# Designing an antibody Fv against L-rhamnose mutarotase

The target is L-rhamnose mutarotase from Bacteroidota: MKRFCLTLDLKNDPELIKTYEHYHSRQAIWPEVIEGIKACGIYSMDIYRADTRLAMILEAQDDFELDAGFAKMSELPRQKEWAALMNRFQQKPPFAKPGEHWVPMQQIFELYGE

The starting antibody Fv is: VH: QVQLVQSGAEVKKPGSSVKVSCKASGGNFRRSSISWVRQAPGQGLEWMGWILVKHGITNYAQKFQGRVIITADESSNTAYMELNSLKSEDTAVYYCAKGMTLRGKYVVTTSTGILDIWGQGTMVTVSS VL: DIVLTQTPLSLPVSLGDQASISCRSSQSLVASNGDNLLHWYLQKPGQSPKLLIYKASNRASGVPDRFSGSGSGTDFTLKISRVEAEDLGVYFCSQYLYGKPLTFGAGTKLELK

In silico complex, binder last:
């Protein structure tokens, strides 16, 4: 199992933020988004917000790779439409490199290190 | 300094079941993978299956599908392997083993296939 | 299932000898990220297996540098530069290409002449 932490920003508009959270509610999330995540071997995906900053904890099967996995997901039903919709709300963090959207984060502490 | 301590040896009759426990100390049990591997007397190693503790996801070797149940209890830091419908050829030492944690710059991997910490083994003897 | 064939099955040595153990896979063990998913374990008499080498060439923590692994694809080798008494036992190679059953080689017994 692989664990990633990723970050992204939202545009600083209270109505856009409210709408973004609505689309991630159980009643508004597209079934194709859920199916696409599972089809790529992702076991869990949790997204947290503080103001305009998002954090995602993603856990996936042993052979999952971020770039290849998200590229595979983008080819599944309705994923391009979802990405276009999400682009209305999301923005790259100021430290994102060219071509990055969700930026991977380094783990700097673990209570029970091995 | 992760340690895996297994339950004691068992003698069983054909057709019965056995449940071996594997208690973890140290490390992060919730984020662990636990595999079960057996070794018949004088024989090699045979993988039975694994569990991802946090998610409860299991994967069983086809030979044991339908006879093996692997579980984990986070409150006691203990994994279990139950083998049903025992036969004499199930006589073996049963090991639990923890998957290795690999820390990349942007990914932490709990391997299901690299077994870095092993329990002491549990002898299960199946005889009439 | 992926079959791992170890040679030799028995390797008599004198202390201080160099030892070499082969593991051949029925198919390539290269993962999509380029890693060779072949691992080596030592089981000393009366003990549990112990991880020695992972991903073909990486020594596990606490493993002496006289142990080295090499190879790629289907052909892999474990070498011991100078055999010590604590190195005696059975060596197993293992693979876990994701999506396939985890398998072990039959073992190579390293023993005194």
């Amino acid at each position: 199992m692989k664990r990633f932490c990723l970050t992204l920003d939202l545009k600083n508009d209270p109505e856009l933020i409210k709408t973004y959270e609505h689309y991630h509610s159980r009643q508004a999330i597209w079934p194709e988004v859920i199916e696409g995540i599972k089809a790529c071997g992702i076991y869990s995906m949790d997204i947290y917000r503080a103001d305009t900053r998002l954090a995602m904890i993603l856990e996936a099967q042993d052979d999952f790779e971020l770039d290849a996995g998200f590229a595979k997901m983008s080819e599944l039903p309705r994923q391009k439409e979802w990405a276009a919709l999400m682009n209305r709300f999301q923005q790259k963090p100021p430290f994102a490199k060219p071509g990055e959207h969700w930026v991977p984060m380094q783990q700097i502490f673990e209570l029970y290190g091995e | 300094q992760v340690q895996l301590v297994q339950s004691g040896a068992e003698v069983k009759k054909p057709g019965s079941s056995v449940k071996v426990s594997c208690k973890a100390s140290g490390g992060n049990f919730r984020r662990s993978s636990i595999s079960w591997v057996r070794q018949a007397p004088g024989q090699g190693l045979e993988w039975m299956g694994w569990i991802l503790v946090k998610h409860g996801i299991t994967n069983y070797a086809q030979k044991f599908q339908g006879r093996v149940i692997i579980t984990a209890d986070e409150s006691s830091n203990t994994a279990y392997m139950e083998l049903n419908s025992l036969k004499s050829e199930d006589t073996a030492v049963y090991y639990c083993a923890k998957g290795m944690t690999l820390r990349g710059k942007y990914v932490v991997t709990t391997s299901t296939g690299i077994l870095d910490i092993w329990g002491q083994g549990t002898m299960v003897t199946v005889s009439s | 299932d992926i079959v791992l064939t170890q040679t030799p099955l028995s390797l008599p040595v004198s202390l201080g000898d160099q030892a070499s153990i082969s593991c051949r896979s029925s198919q390539s063990l290269v993962a999509s990220n380029g890693d060779n998913l072949l691992h080596w374990y030592l089981q000393k008499p009366g003990q549990s297996p112990k991880l020695l080498i992972y991903k073909a060439s990486n020594r596990a923590s606490g493993v002496p540098d006289r142990f080295s692994g090499s190879g790629s694809g289907t052909d892999f080798t474990l070498k011991i530069s100078r055999v010590e008494a604590e190195d005696l036992g059975v060596y197993f190679c293992s693979q876990y290409l994701y999506g396939k059953p985890l398998t072990f080689g039959a073992g190579t017994k390293l023993e005194l002449k």

The site combines strand residues (M1 to F4, Y43, S44 and E59) with loops around D62, P104 and the C-terminus. Antibody residues are marked HC (heavy chain) or LC (light chain) and numbered sequentially along each chain; unmarked residues belong to the target.

All structures and binding effects here are computed predictions, not measurements. Each round mutates the best design so far, called the parent.

## Round 1

HC H55Y changes a CDR-H2 histidine that rests on Y43 and hydrogen-bonds to E59. Predicted binding is improved, and the variant becomes the parent. The tyrosine keeps both interactions and also packs against M1, S44 and E59. Its larger ring probably covers more of the strand surface while still offering a hydrogen-bond donor.

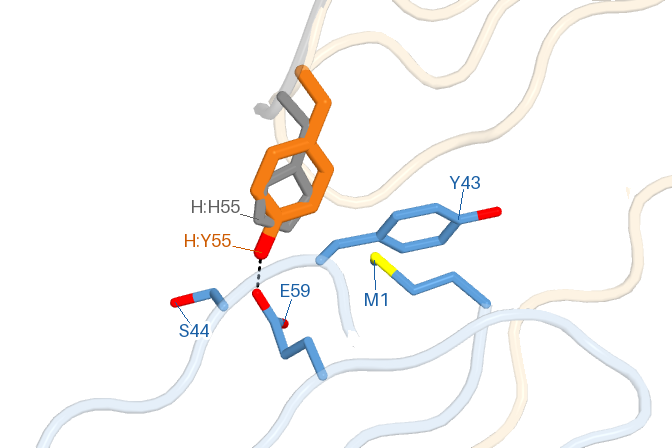
HC H55Y beside M1, Y43, S44 and E59, with the old side chain gray, the new one orange and target residues blue. Throughout, dashed lines are the polar contacts of just the one model drawn; the text counts only contacts that most of the models share.

## Round 2

HC L52F replaces a CDR-H2 leucine lying against Y43. Predicted affinity falls, so the parent stays. The phenylalanine touches M1 instead, while hydrogen bonds from LC Y98 to Y43 and from the HC T112 backbone to D62 disappear. The rigid ring may fit poorly here and displace its neighbors.

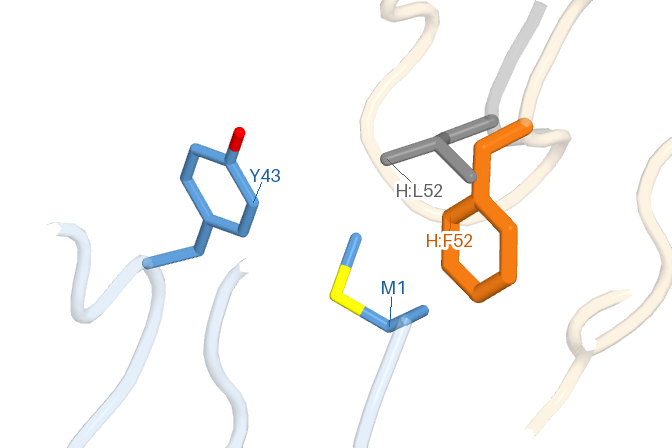
HC L52F with M1 and Y43.

## Round 3

LC Y98S alters a CDR-L3 tyrosine that hydrogen-bonds to Y43 and lies along Q61, D62 and D63. Predicted binding is weaker, and the mutation is dropped. Serine contacts only D63, with a hydrogen bond. It keeps a hydroxyl but apparently lacks the reach and surface to bridge strand and loop.

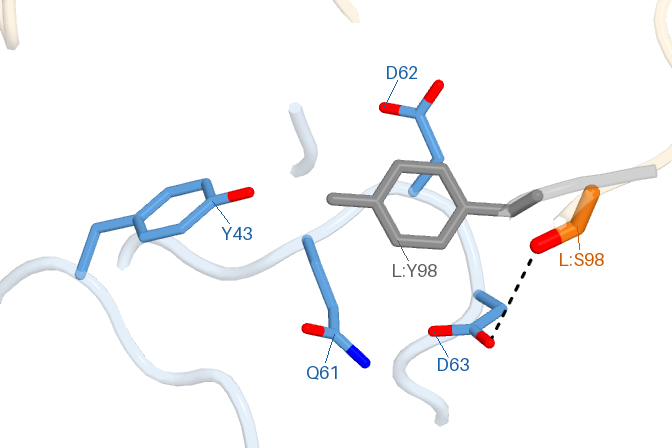
LC Y98S with Y43, Q61, D62 and D63.

## Round 4

HC G27M/Y55T is combined with LC N33D/Y98I. HC G27 grazes Y112, LC N33 hydrogen-bonds to E65, and the two tyrosines both contact Y43. Predicted affinity decreases sharply, and the parent is kept. The variant has no reliable docking position, so its contacts cannot be read. Losing both rings and placing an acid near E65 are plausible, inseparable causes.

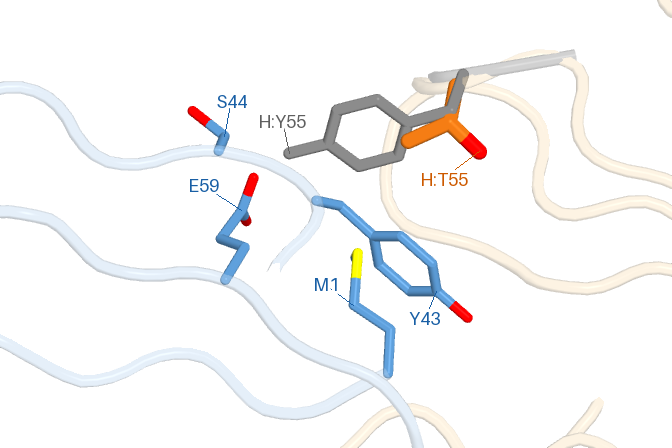
HC Y55T with M1, Y43, S44 and E59, the variant being superimposed on the parent's pose.

## Round 5

HC G27S/K54R/I57E accompanies LC Y96W. In CDR-H2, HC K54 forms a salt bridge with E59 and HC I57 leans on Y43; HC G27 and LC Y96 brush Y112 and D62, respectively. Predicted binding is essentially unchanged, and the parent stands.

The arginine preserves the salt bridge, the glutamate hydrogen-bonds to Y43, and the tryptophan packs on D62. These gains may be offset elsewhere, as LC N33 loses its bond to E65.

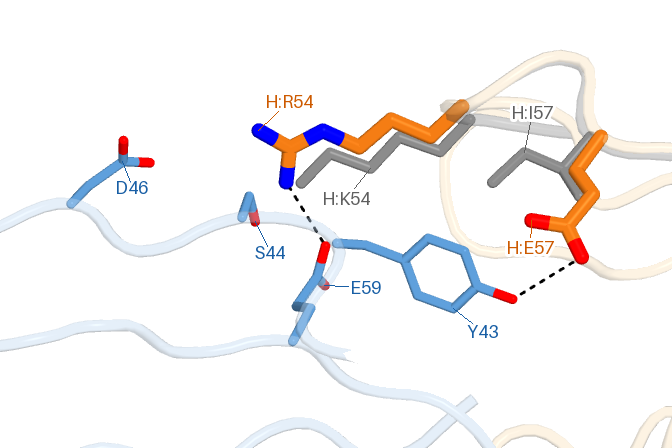
HC K54R/I57E with Y43, S44, D46 and E59.

## Round 6

HC L52F/R103H is paired with LC Y96N. The leucine contacts Y43, the CDR-H3 arginine makes a salt bridge with E110, and the tyrosine skims D62. Predicted binding is reduced, and the set is discarded. The shorter, mostly neutral histidine gives up the salt bridge, and the asparagine finds no lasting partner. Because HC L52F is unfavorable alone, the cost of the others is uncertain.

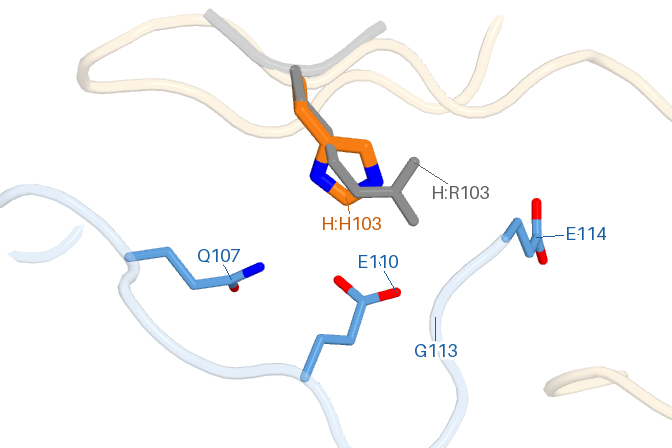
HC R103H with Q107, E110, G113 and E114.

## Round 7

HC L52F/R103L/K105S alters the same Y43 and E110 contacts, plus a CDR-H3 lysine at the fringe of M105 to Q107. Predicted affinity falls steeply, leaving the parent in place. No dependable complex emerges. Removing two positive charges near an acidic stretch of the target may compound the phenylalanine's effect.

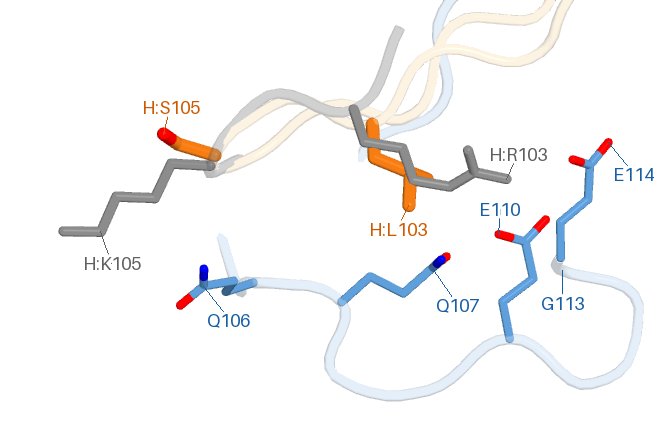
HC R103L/K105S with Q106, Q107, E110, G113 and E114.

## Round 8

In HC L52F/Y106M/T109E, the leucine again starts against Y43, while in CDR-H3 the tyrosine covers P104 and M105 and the threonine touches K2. Predicted binding is much weaker, and nothing is carried forward. The binding geometry is too uncertain to interpret. Methionine may be a poor substitute for a flat ring against proline, but no variant tests this alone.

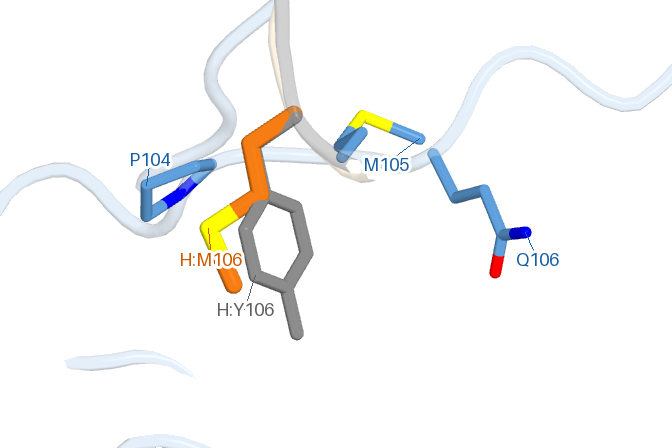
HC Y106M with P104, M105 and Q106.

## Round 9

LC N33S shortens the CDR-L1 asparagine that hydrogen-bonds to and packs against E65. Predicted binding is about unchanged, so the parent remains. Serine hardly reaches E65, suggesting that this contact contributes little, consistent with round 5.

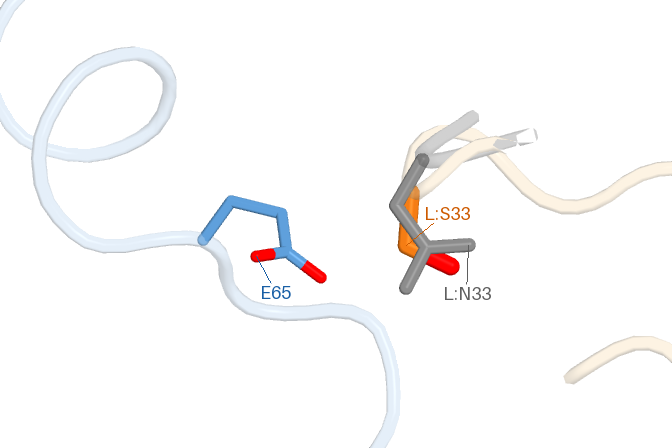
LC N33S with E65.

## Round 10

HC I57K/T101I/L115F is joined by LC L97I. HC I57 packs on Y43, and HC T101 in CDR-H3 hydrogen-bonds to E114; neither leucine has a steady target contact. Predicted affinity rises, making this the new parent.

The lysine still lies against Y43, and the isoleucine at HC 101 trades the hydrogen bond for packing on E114. The other two positions stay out of contact. HC N28 now packs on Y112, while HC R103 adds packing on E110 and a hydrogen bond to the E114 backbone. A closer fit around the C-terminus may explain the gain, though no single mutation can be credited.

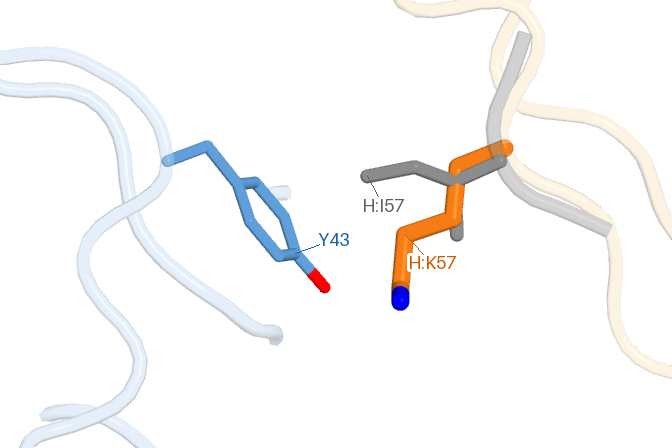
HC I57K with Y43.

## Round 11

HC N28I/R31K/Y55T/K57R changes CDR-H1 contacts with Y112 and R3, the tyrosine spanning M1, Y43, S44 and E59, and the lysine on Y43. Predicted binding is greatly reduced, and the parent is retained.

The isoleucine and arginine keep their predecessors' packing, and HC K31 pairs with E110. However, HC T55 only grazes M1, and both HC K98 and HC R103 lose their bonds to E114. Lost aromatic coverage and a looser C-terminus probably both contribute.

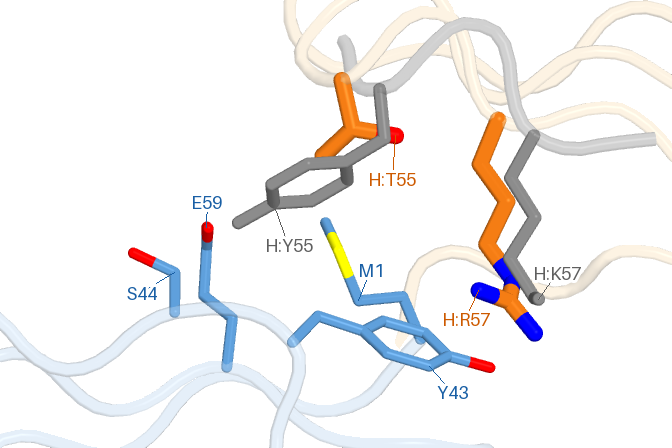
HC Y55T/K57R with M1, Y43, S44 and E59.

## Round 12

HC Y55H/V108T/T112P changes that same tyrosine and two CDR-H3 residues. The valine packs on R3 and bonds to it backbone to backbone, while the threonine hydrogen-bonds to D62 through both side chain and backbone. Predicted affinity decreases markedly, so the set is dropped.

Histidine gives up M1 and S44, reversing round 1, and HC T108 keeps only the backbone bond. Proline, lacking both a hydroxyl and an amide hydrogen, cannot donate to D62, which likely adds to the loss.

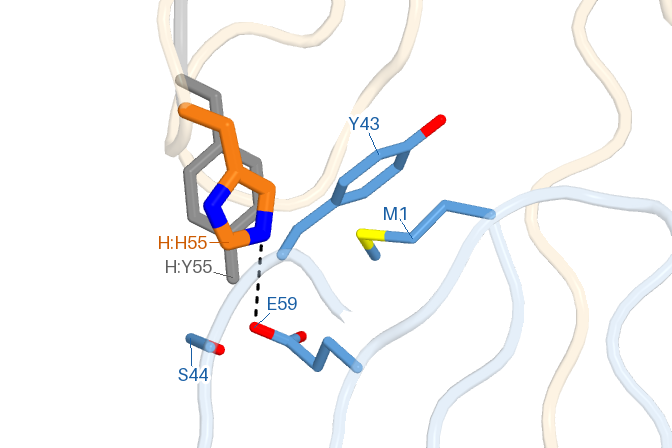
HC Y55H with M1, Y43, S44 and E59.

## Round 13

HC K54H comes with LC S32K/N33R/Y98D. The parent residues respectively pair with E59, brush D63 and E65, bond to E65, and bridge Y43 to the D62 loop. Predicted binding is far weaker, and the parent is unchanged.

LC R33 gains a salt bridge with E65, but HC H54 and LC K32 have no stable contacts. LC D98 loses Y43 and sits close to D63, where like charges probably repel.

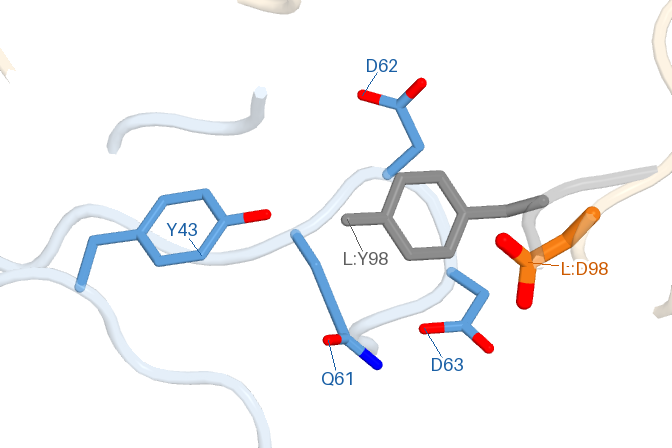
LC Y98D with Y43, Q61, D62 and D63.

## Round 14

HC V108T/D116G is combined with LC P101A. The valine packs on R3 and shares a backbone hydrogen bond with it; the other two residues, in CDR-H3 and CDR-L3, have no steady target contact. Predicted affinity increases, and all three mutations are kept.

The threonine retains the backbone bond but loses the packing, and the glycine and alanine remain out of contact. The contacts do not explain the gain; altered loop flexibility is one possibility. The result suggests that HC V108T was not the main liability in round 12.

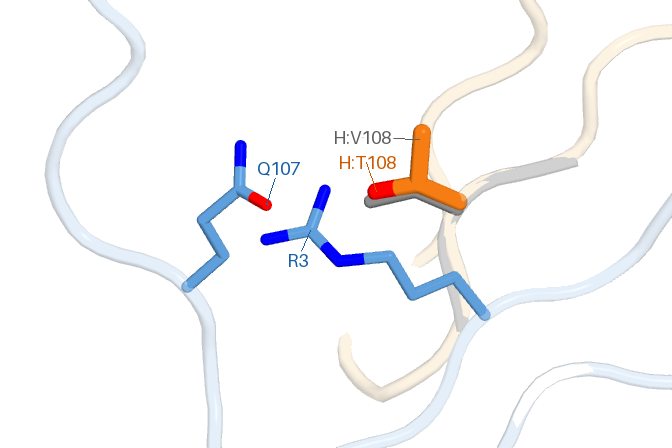
HC V108T with R3 and Q107.

## The final design

The round 14 variant is the best overall, with a confidently modelled interface and much stronger predicted binding than the start. It carries HC H55Y/I57K/T101I/V108T/L115F/D116G and LC L97I/P101A.

Its sequence is: VH: QVQLVQSGAEVKKPGSSVKVSCKASGGNFRRSSISWVRQAPGQGLEWMGWILVKYGKTNYAQKFQGRVIITADESSNTAYMELNSLKSEDTAVYYCAKGMILRGKYVTTTSTGIFGIWGQGTMVTVSS VL: DIVLTQTPLSLPVSLGDQASISCRSSQSLVASNGDNLLHWYLQKPGQSPKLLIYKASNRASGVPDRFSGSGSGTDFTLKISRVEAEDLGVYFCSQYIYGKALTFGAGTKLELK

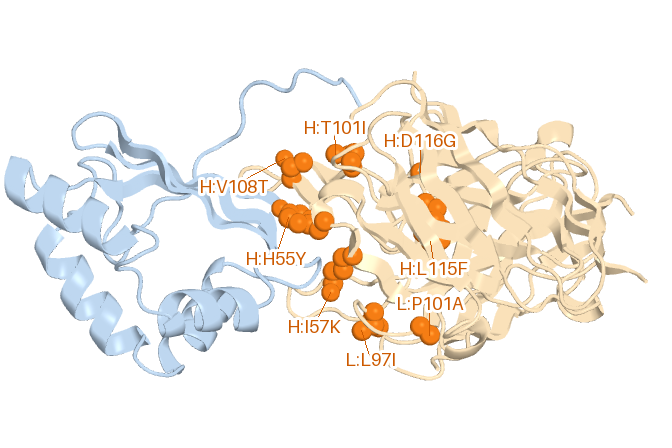
The final complex, with the target pale blue, the antibody pale orange and side chains that differ from the start as orange spheres.

## What this target wants from a binder

The predictions favor tyrosines at HC 55 and LC 98, whose rings and hydroxyls engage the surface around Y43, with leucine rather than phenylalanine at HC 52. These positions have the clearest support, from single mutations.

The best models also pair CDR-H3 with the target's first strand through the backbones of HC 108 and HC 110, lay HC Y106 over P104 to Q106, and use HC T112 as a donor to D62. Long, positively charged side chains at HC 54, HC 98 and HC 103 meet E59, E114 and E110. By contrast, the LC 33 contact with E65 appears dispensable.

The predictions argue against shrinking the two tyrosines near Y43. On the weaker evidence of combined mutations, they also disfavor removing those salt bridges, placing proline at HC 112, or bringing an acid close to D63.